Substitutions in a nanobody directed at a NIPSNAP family protein

The target was a NIPSNAP family containing protein from Desulfosarcina ovata.

Target sequence: MITCYLRYVIDPYKIDQFEEYAKMWIPLVNKFEGTHHGYWLPYEGANNIAIALFSFPSLKAYEEYRMKIAQDEDCQKAFKFKEETRCIKSIERSFMKPLLE

Starting nanobody (both chains numbered sequentially): EVQLVESGGGLVQPGGSLRLSCAASDYTFGIIAMGWYRQAPGKGREFVAAISSSGSILYADSVKGRFTISRDNSKNTVYLQMNSLRAEDTAVYYCAADVMRGSLDPYWGQGTQVTVSS

All structures and binding effects described here were computed rather than measured, and they may be mistaken.

1. The substitution p.Leu58Asp, in CDR2, underperformed the starting nanobody by a wide margin in silico. Leu58 had rested against target Met67, Lys68 and Gln71, whereas the aspartate candidate could not be placed reliably. A short, charged side chain was probably a poor cover for the methionine, even with a lysine nearby.

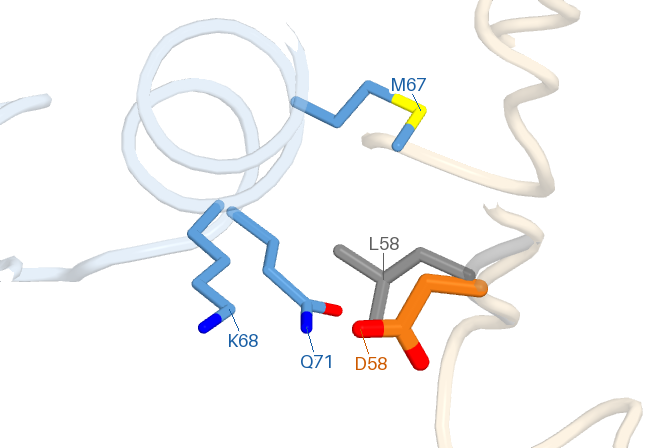
The p.Leu58Asp candidate is laid onto the parent's pose beside target Met67, Lys68 and Gln71, with the old side chain gray, the new one orange and target residues blue. Here and below, any dashes link polar atoms that lie close in one sampled model; the discussion ignores those that don't recur across predictions.

2. In CDR3, p.Gly102Tyr came out behind in the prediction. Gly102 had formed a main-chain hydrogen bond with the backbone of target Arg93, and no dependable binding mode emerged with tyrosine. Glycine allows backbone angles that other residues disfavor, which this loop may have needed.

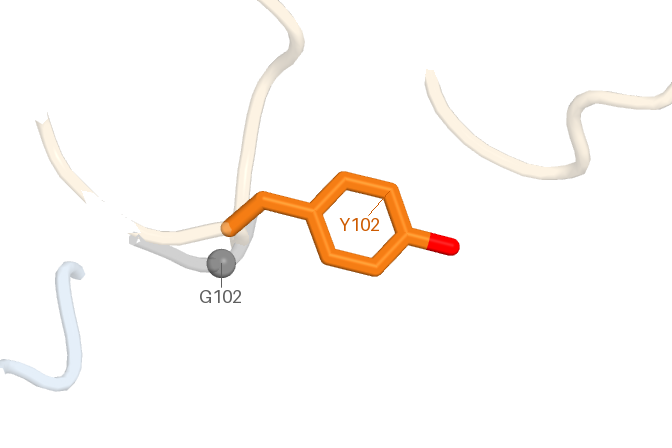
The p.Gly102Tyr site is shown, with no target residue near enough to draw.

3. Together, the CDR2 substitutions p.Ser53Asn and p.Tyr59Thr left the score essentially level, and the parent was kept. Ser53 had hydrogen-bonded to target Glu63, which asparagine only grazed. Binder position 59 lay at the fringe of target Gln71 as either tyrosine or threonine. The serine's bond therefore seemed dispensable.

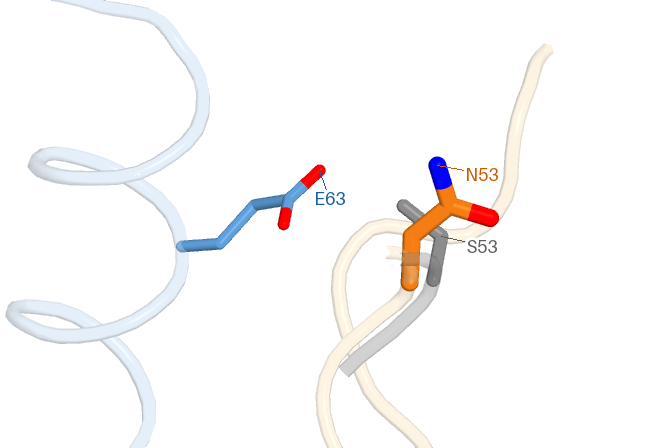
The p.Ser53Asn substitution is shown with target Glu63.

4. With p.Ser52Tyr in CDR2, the modelled interface deteriorated severely. The small serine had fitted against target Glu63 and Met67, but the tyrosine candidate had no trustworthy placement. There was probably too little room for an aromatic ring between the loop and the target helix.

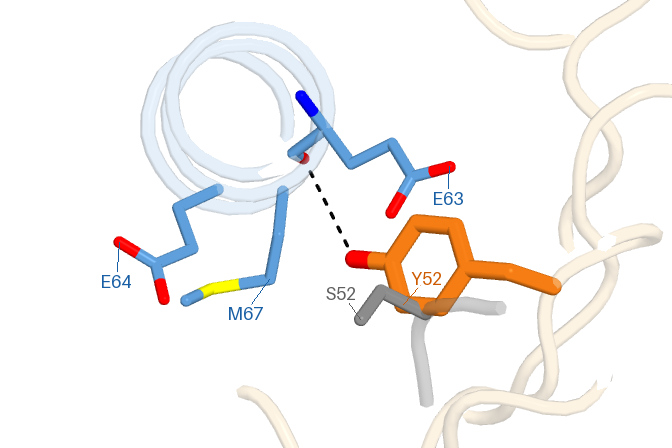
The p.Ser52Tyr substitution is shown with target Glu63, Glu64 and Met67.

5. The CDR3 substitution p.Met100Tyr outperformed the parent in silico and was carried forward. Methionine had lain against target Leu59 and Phe95. Tyrosine kept these contacts and also reached target Glu63, pressing against it and hydrogen-bonding to it. A ring tipped with a hydroxyl plausibly suited a hydrophobic patch with an acidic rim. The gain came despite binder Ser52 losing its packing on Glu63, and Ser54 its backbone hydrogen bond to that residue.

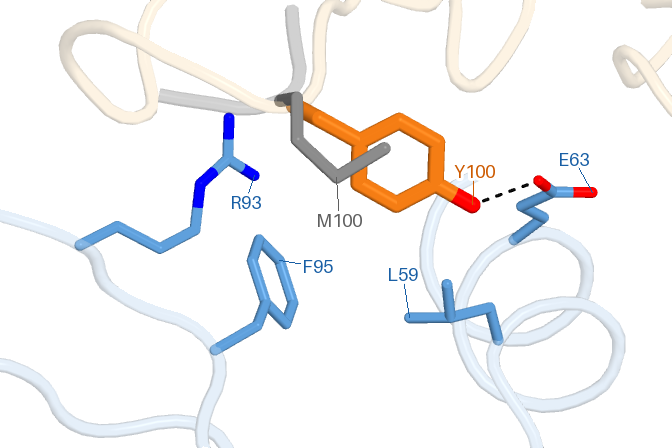
The p.Met100Tyr substitution is shown with target Leu59, Glu63, Arg93 and Phe95.

6. Introduced into the Tyr100 parent, p.Gly102Tyr was inferior by the score. Here Gly102 made only marginal contact with target Arg93, and tyrosine merely skimmed Ile91, Glu92 and Arg93. The ring found no substantial surface to cover, and so presumably could not repay the loss of glycine's flexibility.

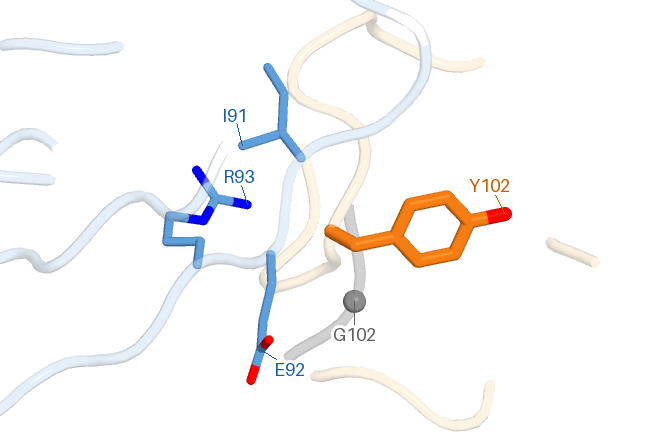
The p.Gly102Tyr substitution is shown with target Ile91, Glu92 and Arg93.

7. The CDR2 pair p.Ser53Gln and p.Leu58Ile was expected to hurt binding. Glutamine gave up the serine's hydrogen bond to target Glu63, while isoleucine retained the leucine's contacts with Met67 and Lys68 and added Gln71. Elsewhere, binder Ser56 ceased to pack against target Glu64, as did Tyr100 against Glu63. The branched isoleucine might have shifted the loop, but the two substitutions could not be judged separately.

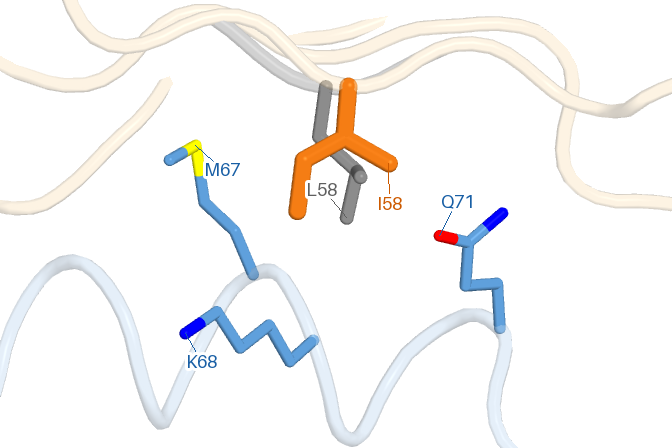
The p.Leu58Ile substitution is shown with target Met67, Lys68 and Gln71.

8. A candidate combining p.Leu58Gln and p.Tyr59Phe in CDR2 fell far behind in the prediction. Glutamine held on to target Met67 but not Lys68, and phenylalanine lacked the backbone hydrogen bond to target Gln71 that Tyr59 made in this parent. Binder Ser56 also lost its packing against target Glu64. The result was consistent with a need for leucine's nonpolar surface at position 58, although the neighboring change may have contributed.

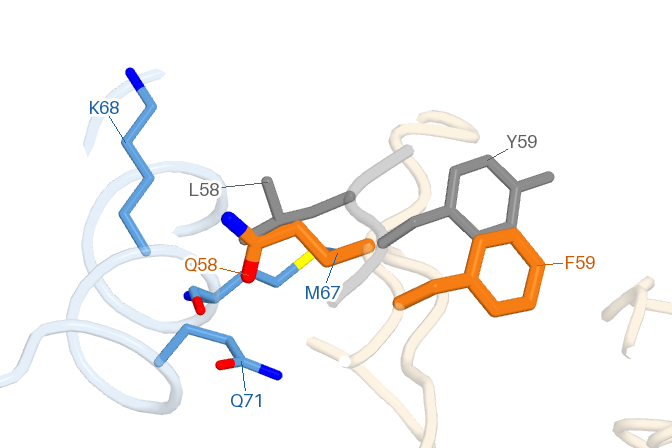
The p.Leu58Gln and p.Tyr59Phe substitutions are shown with target Met67, Lys68 and Gln71.

9. The CDR2 substitution p.Ser52Pro was markedly inferior by the score. Serine had sat against target Met67, which proline scarcely reached. The losses spread across the binder: framework Phe47 came away from target Ala70, Ser54 from Lys60, and Ser56 no longer hydrogen-bonded to Glu64. Proline restricts the backbone and lacks an amide hydrogen, so it probably distorted the loop. Smallness alone did not appear to be enough here.

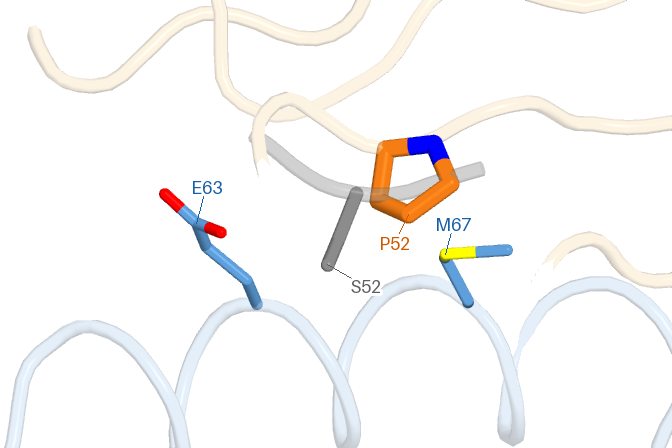
The p.Ser52Pro substitution is shown with target Glu63 and Met67.

10. Combining p.Asp98Leu with p.Ser103Gln in CDR3 made the modelled interface deteriorate sharply. Asp98 had formed salt bridges with target Arg66 and Arg93, and Ser103 a backbone hydrogen bond with Arg93. The candidate's position on the target was uncertain. Leucine offers arginines no hydrogen-bond acceptor, which was a plausible cause, although a role for the glutamine could not be excluded.

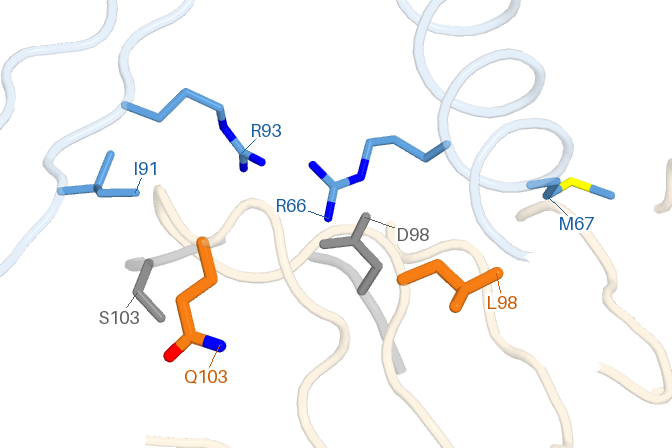
The p.Asp98Leu and p.Ser103Gln substitutions are shown with target Arg66, Met67, Ile91 and Arg93.

11. In CDR1, p.Ile32Asn underperformed heavily in silico. Ile32 had nestled against target Glu63 and Arg66, and asparagine yielded no credible complex. Although both target residues are charged, their side chains have nonpolar stems, which isoleucine probably covered better than a short amide could.

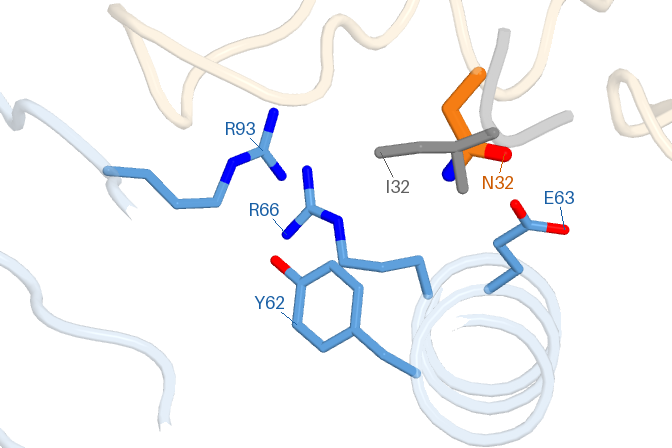
The p.Ile32Asn substitution is shown with target Tyr62, Glu63, Arg66 and Arg93.

12. The CDR1 substitution p.Ala33Tyr came out ahead in the prediction, and this candidate became the parent. Alanine had contacted only target Met67, whereas tyrosine lay against both Met67 and Arg66. Aromatic rings pair well with methionine and arginine side chains, and this one probably filled space that the methyl group had left empty.

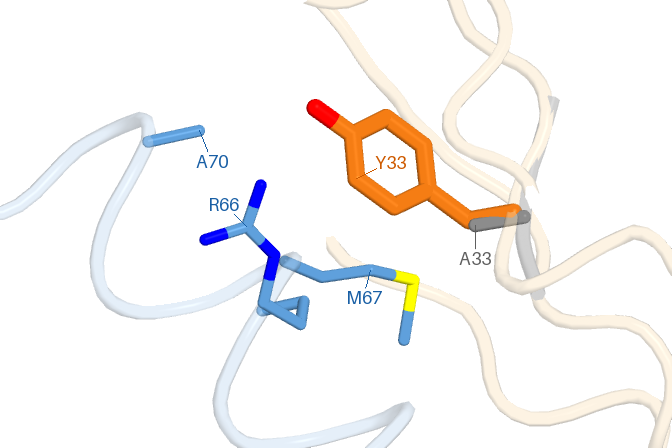
The p.Ala33Tyr substitution is shown with target Arg66, Met67 and Ala70.

13. With p.Ser53Gly in CDR2 and p.Asp98Asn in CDR3, the modelled interface improved, and both were retained. Glycine surrendered the serine's hydrogen bond to target Glu63, and asparagine replaced the salt bridges to Arg66 and Arg93 with a hydrogen bond to Arg66. Binder Ser54 regained its backbone bond to Glu63, while Tyr100 gained packing on target Tyr62 and a backbone bond to Arg93. Against this, binder Phe47 lost target Ala70, Leu104 lost Leu6, and Ser103 lost its backbone bond to Arg93. The loops may have settled more favorably, but this mixed exchange did not clearly explain the gain, and neither substitution could be credited alone.

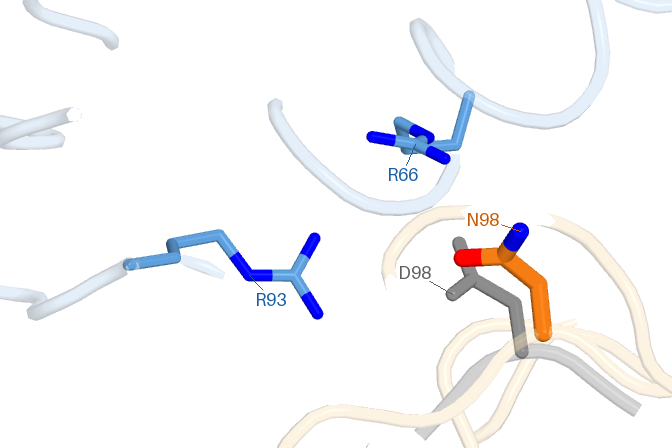
The p.Asp98Asn substitution is shown with target Arg66 and Arg93.

14. The pairing of p.Ser56Arg in CDR2 with p.Leu104Ala in CDR3 was expected to hurt binding greatly. Arginine turned the serine's hydrogen bond with target Glu64 into a salt bridge. Alanine still contacted target Ile91 and Arg93, but exchanged the leucine's backbone bond to Arg66 for one to the main chain of Ile91. Binder Asn98 also lost its bond to Arg66, and Ser54 and Leu58 parted from target Lys60 and Lys68, respectively. New contacts from binder Ile32 to target Tyr62, Phe47 to Ala70 and Ser52 to Glu63 did not compensate. A weaker hold on Arg66 and the loss of leucine's bulk were possible causes, though either substitution could have been responsible.

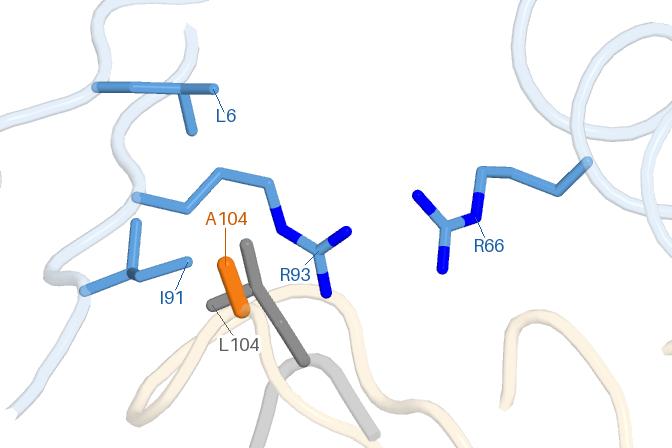
The p.Leu104Ala substitution is shown with target Leu6, Arg66, Ile91 and Arg93.

15. The p.Ile32Lys candidate was far inferior by the score. In place of the isoleucine's fit against target Glu63 and Arg66, no reliable arrangement was found. Lysine could in principle have paired with the glutamate, but it would also have brought positive charge near the arginine and removed a compact nonpolar surface.

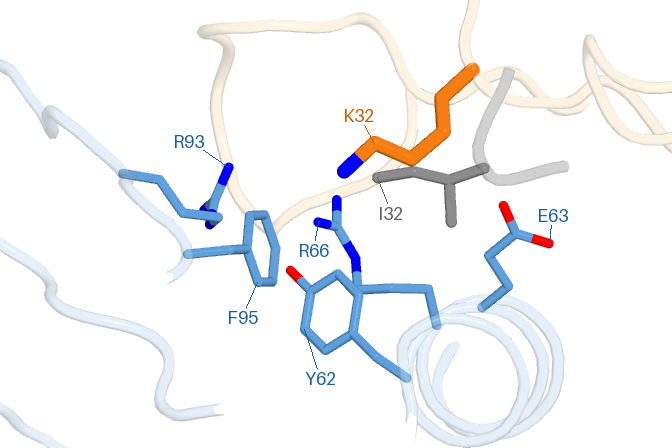
The p.Ile32Lys substitution is shown with target Tyr62, Glu63, Arg66, Arg93 and Phe95.

16. A candidate bearing p.Ile32Asn and p.Ser56Trp came out a long way behind in the prediction. In the parent, Ile32 lay against target Glu63 and Arg66, and Ser56 both contacted and hydrogen-bonded to Glu64. The candidate could not be positioned with confidence. Since p.Ile32Asn alone had done similar damage in an earlier parent, little could be concluded about the tryptophan.

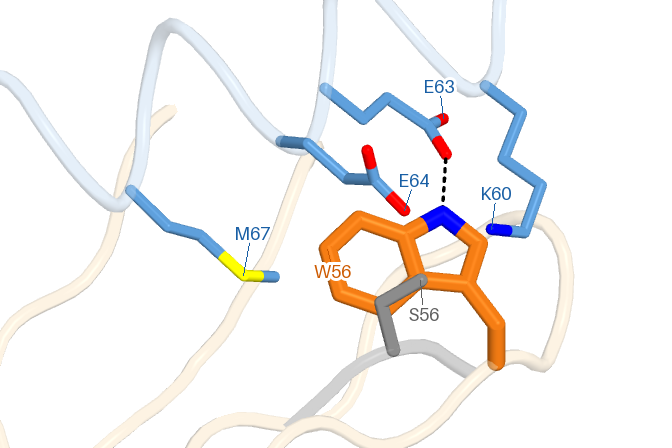
The p.Ser56Trp substitution is shown with target Lys60, Glu63, Glu64 and Met67.

17. The substitution p.Ile32Asp underperformed drastically in silico. Once more, a residue fitted against target Glu63 and Arg66 gave way to an uncertain complex. Aspartate might have been repelled by the glutamate, but neutral, positive and negative replacements had all fared badly, which pointed to the loss of hydrophobic packing as the shared cause.

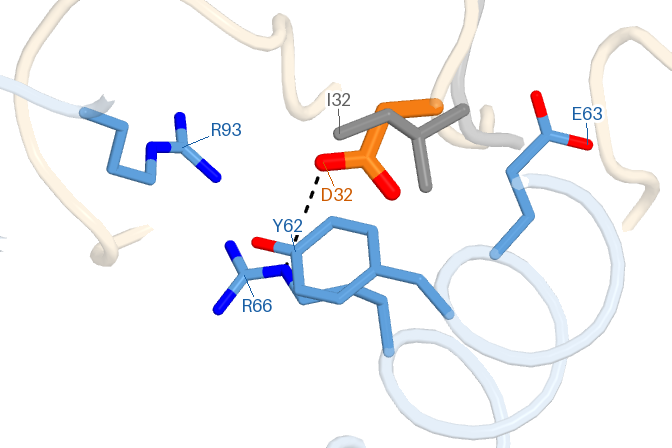
The p.Ile32Asp substitution is shown with target Tyr62, Glu63, Arg66 and Arg93.

18. In CDR1, p.Ile31Leu made no appreciable difference in the prediction, and the parent stood. Both isomers only brushed target Glu63. Unlike its neighbor Ile32, this residue lay at the edge of the interface, where a conservative exchange probably had little to disturb.

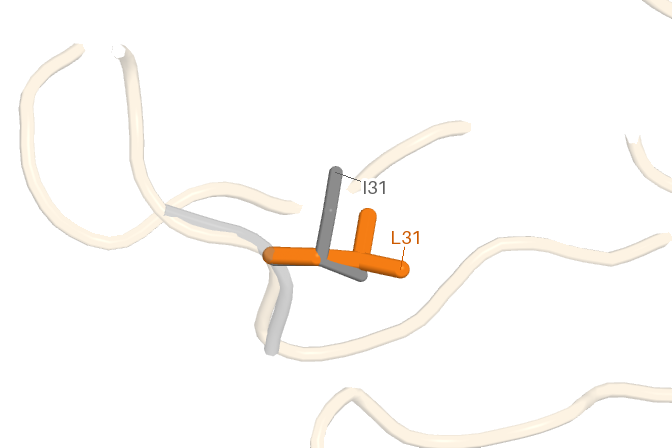
The p.Ile31Leu site is shown, with no target residue within drawing range.

The best design was candidate 13, which carried p.Ala33Tyr, p.Ser53Gly, p.Asp98Asn and p.Met100Tyr. It was far superior to the starting nanobody by the score, and its interface was predicted with confidence.

Its sequence was: EVQLVESGGGLVQPGGSLRLSCAASDYTFGIIYMGWYRQAPGKGREFVAAISGSGSILYADSVKGRFTISRDNSKNTVYLQMNSLRAEDTAVYYCAANVYRGSLDPYWGQGTQVTVSS

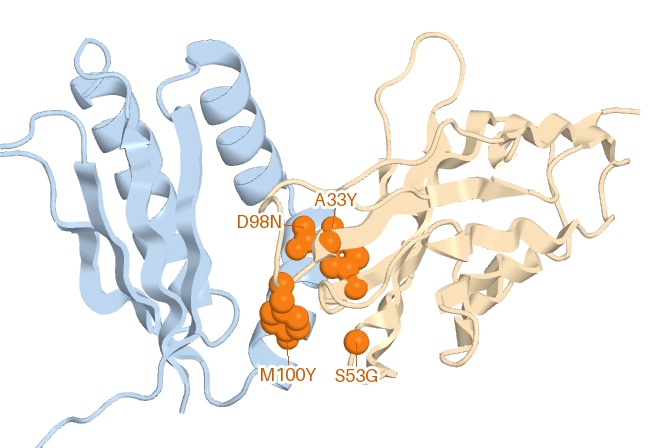
The whole final complex is shown with the target pale blue, the binder pale orange and the side chains that differ from the start as orange spheres.

The predictions favored a binder that covered the target's helical surface around Glu63, Arg66 and Met67 while reaching the strand residues Ile91, Arg93 and Phe95. On the binder, they favored hydrophobic isoleucine at position 32 against Glu63 and Arg66, tyrosine at 33 over Arg66 and Met67, and leucine at 58 on Met67 and Lys68. Tyrosine at 100 joined nonpolar contact with target Leu59, Tyr62 and Phe95 to a hydrogen bond with Glu63. Serine was preferred at 52 and glycine at 102, while position 53 did not need its hydrogen bond.

The best model also used binder Asn98 to hydrogen-bond to target Arg66, without needing a charge there, and Leu104 to cover Ile91 and Arg93. Binder Ser54 and Ser56 bonded to target Glu63 and Glu64, Val99 made a backbone bond to Arg93, and Asp105 paired with Lys82, although none of these positions was tested alone.

The predictions disfavored polar or charged residues at binder position 32, aspartate at 58, tyrosine or proline at 52, and tyrosine at 102. On the weaker evidence of paired substitutions, they also cautioned against glutamine at 58, leucine at 98 and alanine at 104. Overall, they favored added aromatic bulk where a ring could lie against the target, with the existing hydrophobic contacts and loop shapes preserved.